Biochemist: The target is a MarR family transcriptional regulator from Gammaproteobacteria.

Target sequence: MSLKKRALNCTSDKKYLTKKKQRNDTCPQFANRGQVLGWLNMKSQDILLLVKLICLGDLKVDDMVSNKTNSKLTGWLDESELDTELNHIDAIIESSGFYDHLFTLRGLSEELGFSKSEISKSLKRCIDVKLAKINRLTGRPEVNKRAFDEFITHGFKYVFPVKPSQVTRGIPTTFSAPVLQSKLLSAGDLKMVWPDPRGKDMGQAIEPLYKSVPFAVRRDGELYAYLALLDAIRMGNARESNLAIKMLKERLFQ

Starting minibinder: PSEERKRRMREVRRLLREFNRKFPNEFQIFLHYMKVHGFRRSETKGKDDEPLFAQFVEDFEEEAGIKDPELRKLLDKIYDLLYKLIVLGQ

Predicted complex (target, then binder):
């Protein structure tokens, strides 16, 4: 369907009309204009969903067993978090299909902390822009890692930038995150955190990609690692961003 | 599912809330190994539930280092119910 029918979805009052107005909306220097326009339709929670799907798809039981659990970032569970964990235990008790459950709208909603409706809309957006698909053999949503890497490397910091703000209590992100074990920060440097009253660290606030990030990263250490790297990338400091891009590629592709 | 199975599911849920309230650090370790157990069950499609359950208990207790007698009593109740629900299908 033509750009004319979707004209001006990305602009104020004008509809997607052809002619002079549409030409001013293009990025003539990019080799793939349709790709750039697709990125502009994404919401920041779509990144959280994509990363979670990557983490779930890469799960290996042997890695889970060999990882020590003493390095947990999670604190005391509130009632909602406890209910989610008890629902997982119920799923484990009732069937041998726990892994497939995690890819359902309900499973993703429970893990990421946003509604089934929001998950469904997010997944549709990701599929529409070809960052995800439904794997025909497994029936599970699957991320196009190459396309995701291209977006993160070239577009992410312009679509979802972030700046640090006032000092608050929270969960360390960027190279402050203990899961990354980075030597990039020295003693005396301020940490960067996602605000969270149950966090154990103080640092400059970084607005998370979605309000549920503190909830979601308590549940998934690999998701935590990815989101911390993504924060470093979208802050845009060249040295830190380039290192984080390298580390992200290593995690994505082995 | 039978009414007895439903009752056991509710009782497990109640005991796990008590576990989290009284022993939150050990509960976090328990949750981790229950998820490992769930993935192992997915790989075996439920065919090896008894040895997998035994492995879950061993892995959890090795890391948690269960020393508190109150926690031991609580876990004995939880294990009994989970064994019936998962291994015996009851």
């Amino acid at each position: 369907m033509s750009l004319k029918k979707r004209a001006l979805n990305c602009t104020s009052d004008k509809k997607y009309l052809t002619k002079k107005k549409q030409r001013n909306d293009t990025c003539p220097q990019f080799a793939n204009r349709g790709q750039v326009l697709g990125w502009l339709n994404m919401k920041s929670q779509d990144i959280l969903l994509l990363v979670k799907l990557i983490c779930l798809g890469d799960l290996k039981v042997d890695d889970m067993v060999s990882n020590k659990t003493n390095s947990k970032l999670t604190g005391w569970l509130d009632e909602s978090e406890l209910d989610t964990e008890l629902n997982h235990i119920d799923a484990i008790i009732e069937s041998s299909g726990f892994y497939d459950h995690l890819f359902t709208l309900r499973g993703l909603s429970e893990e990421l902390g946003f509604s089934k409706s929001e998950i469904s809309k997010s997944l549709k957006r990701c599929i529409d822009v070809k960052l995800a698909k439904i794997n025909r053999l497994t029936g599970r949503p699957e991320v196009n890692k190459r396309a995701f890497d291209e977006f993160i490397t070239h577009g992410f910091k312009y679509v979802f930038p972030v700046k640090p703000s006032q000092v608050t209590r929270g969960i360390p992100t960027t190279f402050s995150a203990p899961v990354l074990q980075s030597k990039l920060l020295s003693a005396g440097d301020l940490k960067m955190v996602w605000p969270d009253p149950r966090g154990k660290d103080m640092g400059q606030a970084i607005e998370p990609l979605y309000k549920s990030v503190p909830f979601a990263v308590r549940r998934d250490g690999e998701l935590y690692a990815y989101l911390a790297l993504l924060d470093a990338i979208r802050m845009g400091n060249a040295r830190e961003s380039n290192l984080a891009i390298k580390m992200l590629k290593e995690r994505l592709f082995q | 599912p039978s009414e007895e199975r439903k009752r056991r599911m509710r009782e497990v849920r109640r005991l796990l809330r008590e576990f989290n309230r009284k022993f939150p650090n050990e509960f976090q370790i328990f949750l981790h190994y229950m998820k490992v157990h769930g993935f192992r069950r997915s790989e075996t499609k439920g065919k090896d539930d008894e040895p997998l359950f035994a492995q879950f208990v061993e892995d959890f207790e090795e890391e948690a280092g269960i020393k508190d007698p109150e926690l031991r009593k609580l876990l004995d109740k939880i294990y009994d119910l989970l064994y019936k629900l998962i291994v015996l299908g009851q």

Structural biologist: None of these binders has been made or tested, so all structures and outcomes are predictions.

Biochemist: What do F30R and K35R do in the binder's second helix?

Structural biologist: Predicted binding is greatly reduced, and the binder cannot be placed reliably. Originally, its Phe30 grazes target Ile89, while its Lys35 forms a salt bridge with target Glu85. Arginine may be too polar for the first site or too bulky for the second. The start remains the parent sequence.

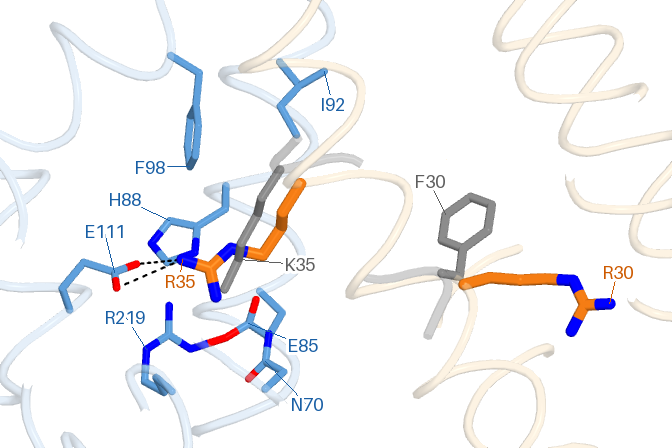
K35R and F30R near target Glu85, Phe98 and Arg219, with old side chains gray, new ones orange and target residues blue. Here and below, any dashes link polar atoms that lie close in one sampled model; the text follows the consensus of the predictions, so the two can differ.

Biochemist: How about R41E, G46N and L85E?

Structural biologist: Predicted binding is reduced, so these are dropped. Binder Arg41 hydrogen-bonds to the backbone of target Ile92 and Ser95, whereas glutamate, which cannot donate to carbonyls, only brushes them. Binder Ser42 also loses backbone bonds. The other edits may contribute, since one puts a charge against the target's hydrophobic Ile93.

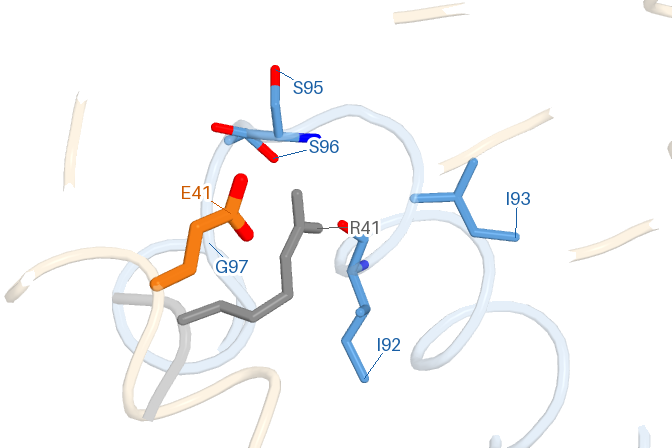
R41E beside target Ile92, Ser95 and Ser96.

Biochemist: And K35N with S42Y?

Structural biologist: These leave predicted binding essentially unchanged and are not kept. Binder Asn35 loses the salt bridge to target Glu85, and binder Tyr42 trades hydrogen bonds for packing against target Ser96 and Tyr99. New packing may offset the polar losses.

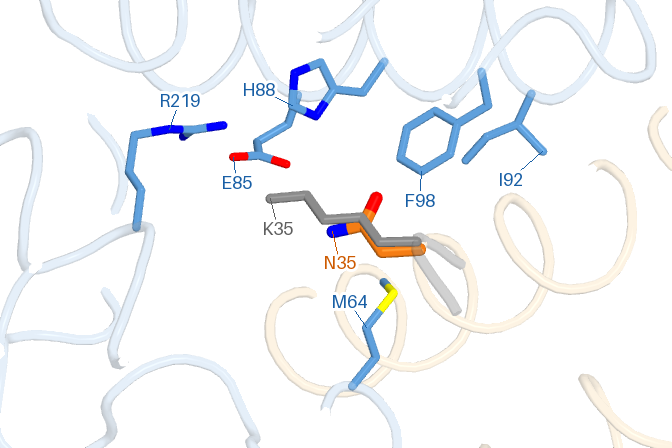
K35N near target Glu85, His88 and Phe98.

Biochemist: What happens with Q28E, H32F and E50K?

Structural biologist: Predicted binding is improved, and this variant becomes the parent sequence. Binder His32 hydrogen-bonds to the backbone of target Met64; phenylalanine instead rests against Met64 and Lys68, whose long side chains suit a nonpolar ring. Binder position 28 still only skims the target, position 50 makes no lasting contact, and Glu63 gains a salt bridge to target Lys68. No edit can be credited alone.

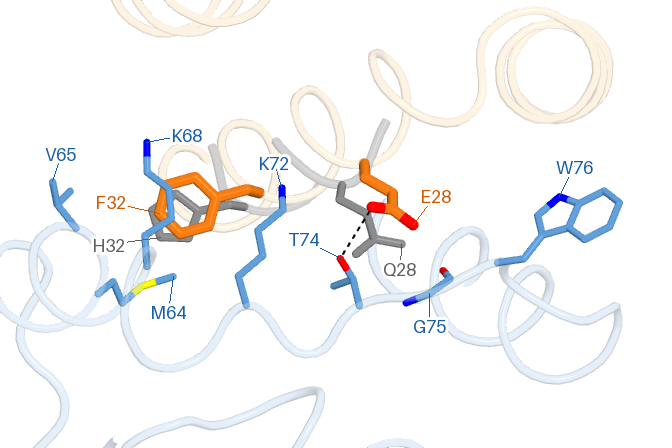
Q28E and H32F near target Met64, Lys68 and Thr74.

Biochemist: Where do L16E and M34Q lead?

Structural biologist: To sharply reduced predicted binding, with no dependable bound structure, so neither stays. Binder Leu16, in the first helix, covers target Leu86 and Ile89, and binder Met34 covers Ile89 and Ile92. Polar replacements probably cost too much to bury against this hydrophobic patch.

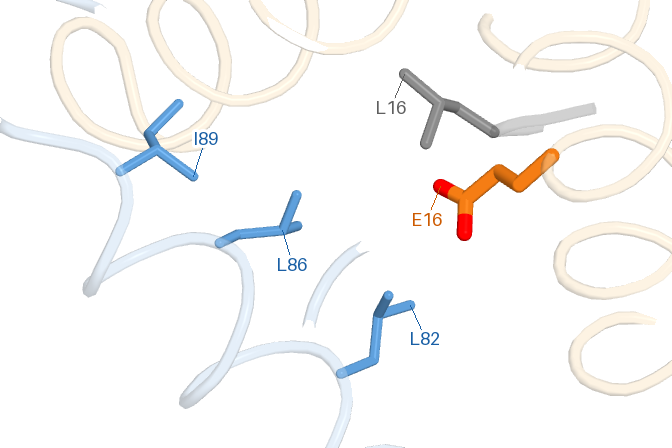
L16E facing target Leu82, Leu86 and Ile89.

Biochemist: What about F32Y with R41E?

Structural biologist: Predicted binding is reduced, and the parent sequence stands. Binder Tyr32 gains a hydrogen bond to the target's Met64 backbone but loses packing there. Binder Glu41 again lacks arginine's bonds to target Ile92 and Ser95. Either could be responsible.

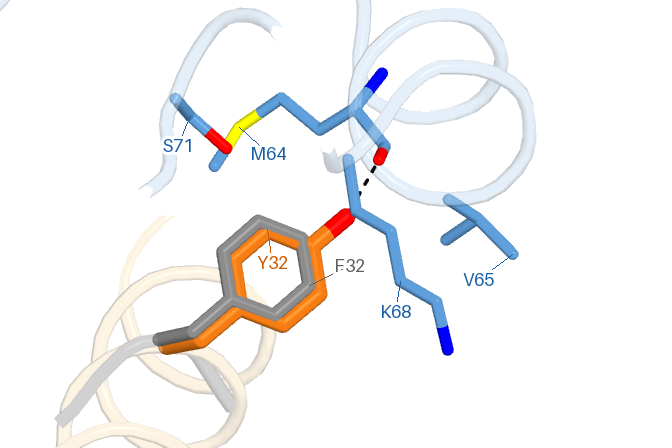
F32Y beside target Met64 and Lys68.

Biochemist: How do F27A and F32M fare?

Structural biologist: Predicted binding is about the same, so neither is adopted. Binder Ala27 no longer reaches target Leu77 and Leu82, and binder Met32 shifts from target Met64 and Lys68 to Val65. Neither ring appears essential, though the edits could be compensating for each other.

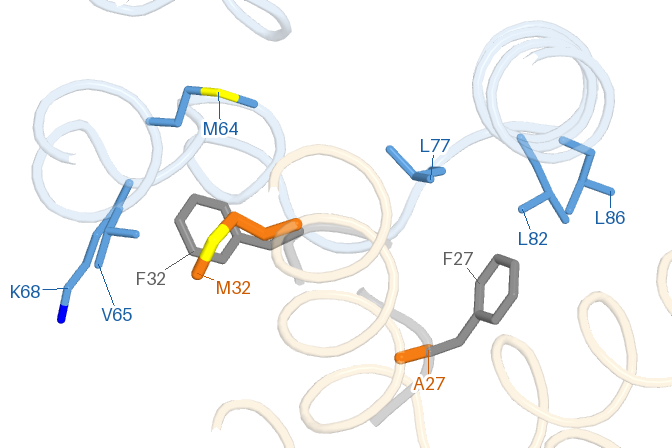
F32M and F27A near target Met64, Val65, Leu77 and Leu82.

Biochemist: And R40K, E62K and E63D?

Structural biologist: With predicted binding effectively unchanged, the parent sequence stays. Binder Lys40 leans on target Val61 as arginine does, and binder Asp63 keeps the salt bridge to target Lys68. Both preserve charge, while binder position 62 has no lasting contact either way.

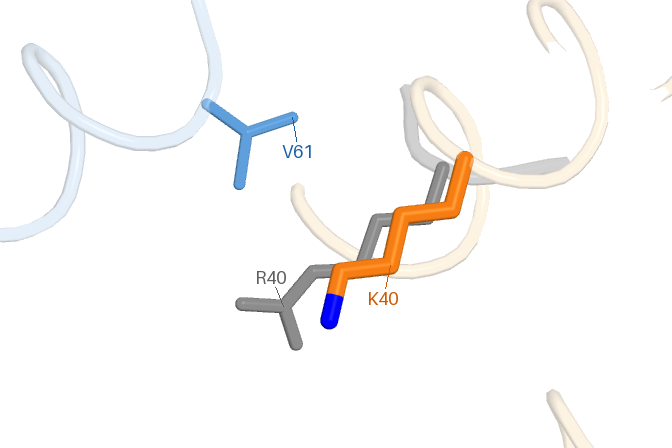
R40K next to target Val61.

Biochemist: What comes of F32Y, Y33F and E43K?

Structural biologist: Predicted binding is reduced, and they are discarded. Binder Tyr32 keeps the packing against target Met64 and Lys68 and adds a backbone hydrogen bond. Binder position 33 stays out of steady contact, and position 43 loses a faint touch on target Val61. These contacts don't explain the decline.

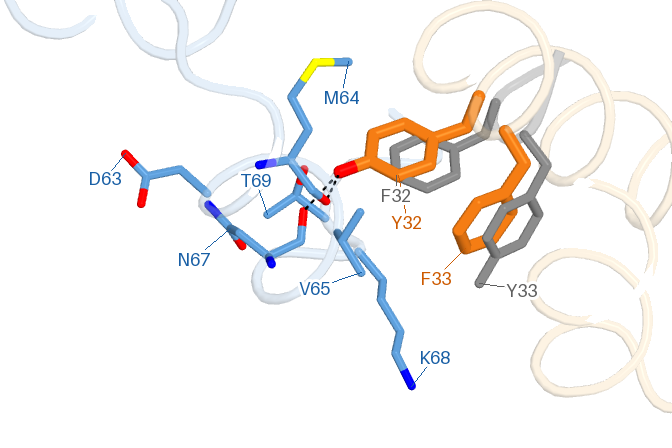
F32Y and Y33F near target Met64, Val65 and Lys68.

Biochemist: What do R5Q and L31F do?

Structural biologist: They leave predicted binding roughly unchanged and are set aside. Binder Gln5 loses arginine's hydrogen bond to the target's Ile93 backbone, while binder Phe31 lies against target Glu85 and Ile89 as leucine does. Binder Lys35 loses its salt bridge, which again looks expendable.

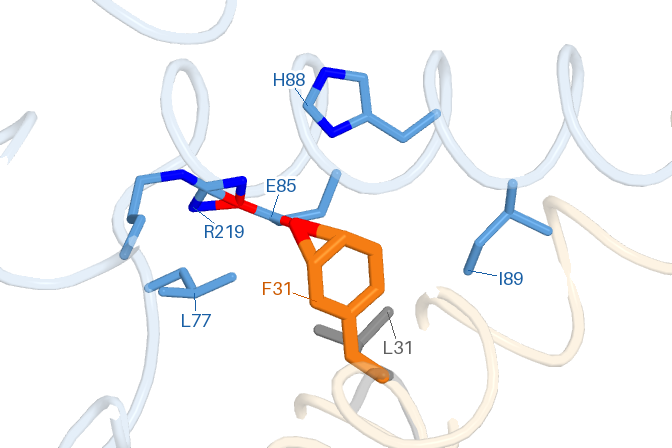
L31F beside target Glu85 and Ile89.

Biochemist: How about P1M and F39I?

Structural biologist: Predicted binding is improved, making this the parent sequence. Binder Ile39 keeps phenylalanine's contacts with target Leu59, Val61, Phe98 and Tyr99 but gives up Met64 and Leu102. The smaller side chain may fit this hydrophobic pocket more comfortably. Binder position 1 has no steady contact, though an indirect effect remains possible.

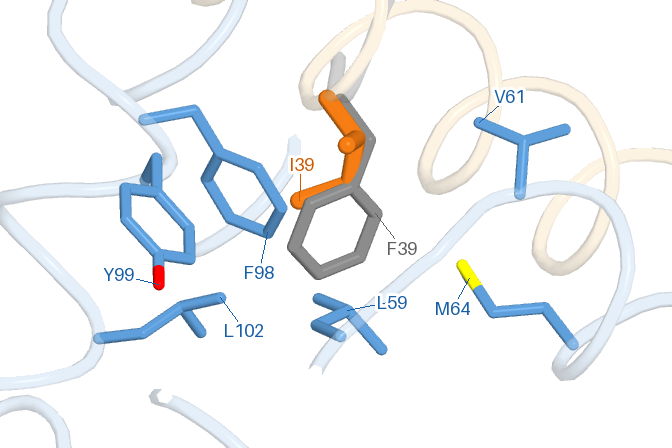
F39I among target Leu59, Val61, Phe98 and Tyr99.

Biochemist: And F32L with R41F?

Structural biologist: Predicted binding is greatly reduced, so both are dropped. Binder Leu32 retains contact with target Met64 and Lys68. Binder Phe41 touches target Ser95 but cannot make arginine's hydrogen bonds, and neighboring binder Ser42 loses its bond to target Phe98. That damaged polar network is the likelier cause.

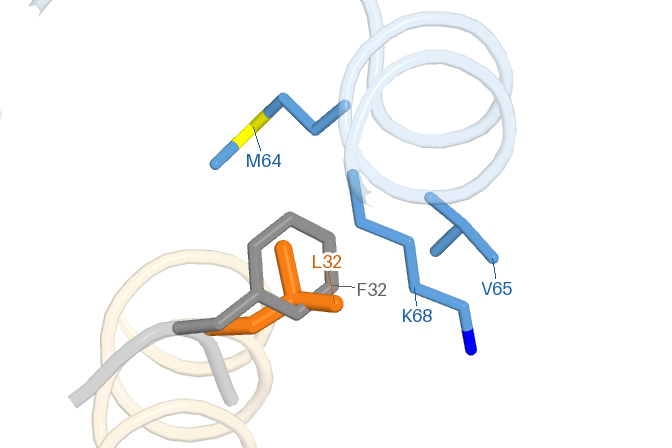
F32L beside target Met64, Val65 and Lys68.

Biochemist: What follows from R13L, L16F and K45Q?

Structural biologist: Predicted binding is much reduced, with no trustworthy placement, and the parent sequence stands. Binder Arg13 forms salt bridges with target Asp83 and Asp90 and a hydrogen bond with Asn87, all impossible for leucine. Binder Phe16 might also crowd target Leu86 and Ile89. Binder Lys45, in a loop, only grazes target Ser96, so it seems less likely to matter.

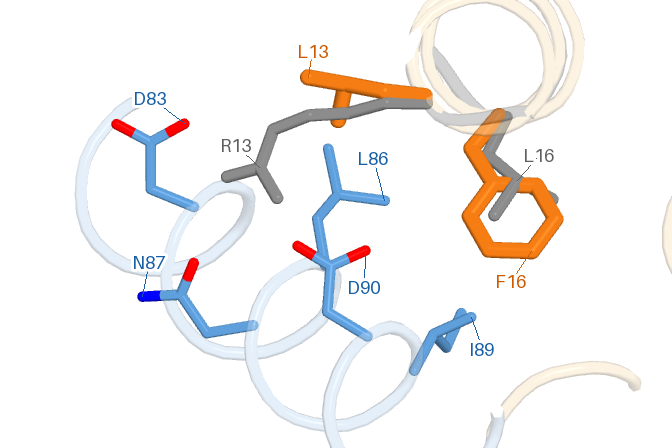
R13L and L16F, laid onto the parent sequence's pose, near target Asp83, Leu86, Ile89 and Asp90.

Biochemist: What about V36I and L88E?

Structural biologist: Predicted binding is practically unchanged, and neither is retained. Binder Ile36 meets target Met64 just as the similarly branched valine does. Binder position 88, in the last helix, forms no lasting contact before or after.

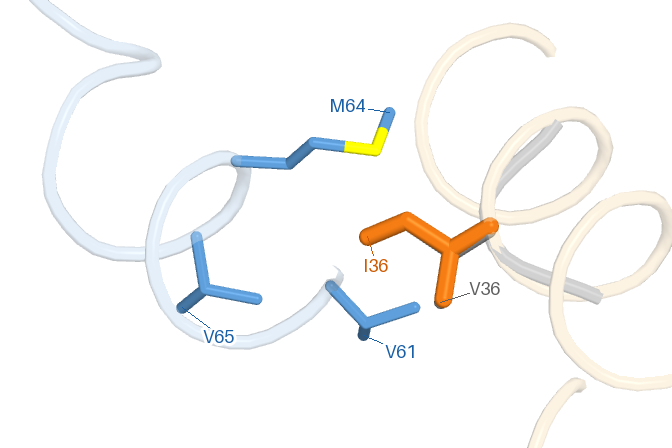
V36I near target Val61, Met64 and Val65.

Biochemist: How do N20F and N25E fare?

Structural biologist: Predicted binding is improved, and both enter the parent sequence. Binder Asn20 touches only target Leu82, whereas phenylalanine also reaches Leu77 and Glu79, plausibly burying more nonpolar surface. Binder Glu25 gains contact with target Thr74, and binder Glu28 now hydrogen-bonds to the target's loop backbone around Trp76 and Leu77.

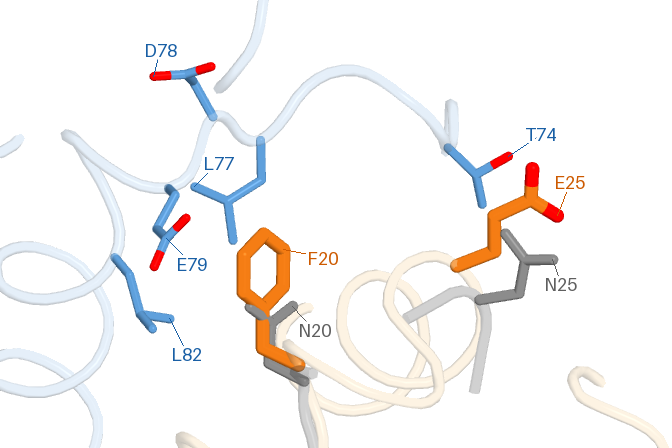
N20F and N25E near target Thr74, Leu77, Glu79 and Leu82.

Biochemist: And E25N with E28Q?

Structural biologist: Predicted binding is about unchanged, so the parent sequence stays. Binder Asn25 still touches target Thr74, and binder Gln28 keeps the backbone bonds to target Gly75, Trp76 and Leu77. Neither charge seems necessary, which suggests binder Phe20 drives the preceding gain.

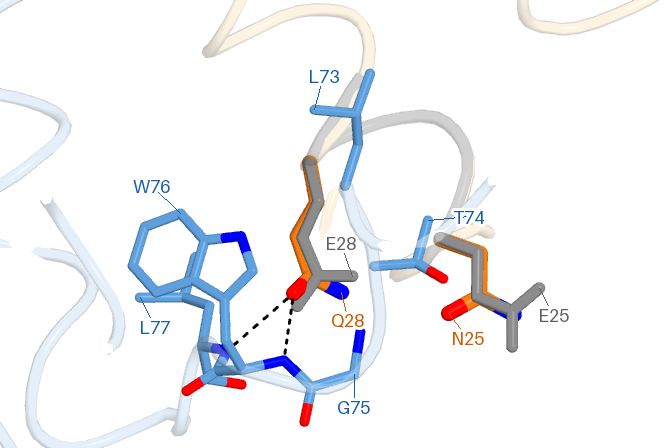
E28Q and E25N along target Thr74, Gly75, Trp76 and Leu77.

Biochemist: Which design is best overall?

Structural biologist: The one carrying P1M, N20F, N25E, Q28E, H32F, F39I and E50K. Its predicted binding is greatly improved over the start, and its interface is confidently modelled.

Final sequence: MSEERKRRMREVRRLLREFFRKFPEEFEIFLFYMKVHGIRRSETKGKDDKPLFAQFVEDFEEEAGIKDPELRKLLDKIYDLLYKLIVLGQ

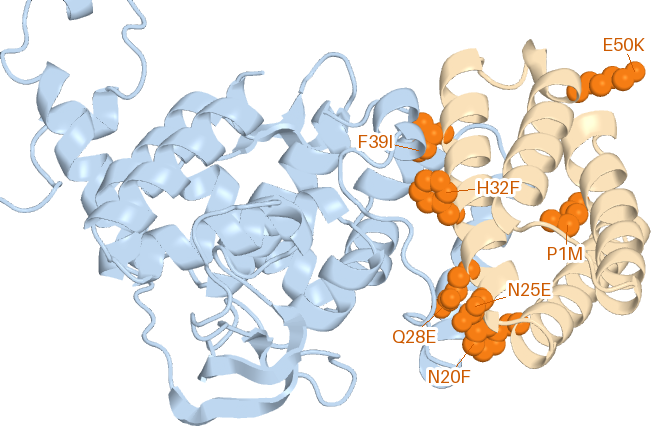
The final complex, with the target pale blue, the binder pale orange and side chains that differ from the start as orange spheres.

Biochemist: What does this target want from a binder?

Structural biologist: The predictions favor a hydrophobic face with polar anchors, though edits always come in groups, so individual roles are inferred. Binder Leu16 and Met34 cover target Leu86, Ile89 and Ile92, and binder Phe20 covers target Leu77 and Leu82. A compact isoleucine at binder position 39 suits the pocket by target Phe98, and phenylalanine at 32 suits target Met64, with methionine apparently tolerated.

For anchors, they favor binder Arg13 between target Asp83 and Asp90, binder Arg41 bonding to the target's Ile92 and Ser95 backbone, and glutamate or glutamine at binder position 28 against the target's Gly75 to Leu77 loop. Binder Ser42 adds backbone bonds but may be replaceable.

Variants fare worse in the predictions when they replace either anchoring arginine, make binder positions 16 and 34 polar, put arginines at 30 and 35, or carry tyrosine at 32, so those are the edits to avoid.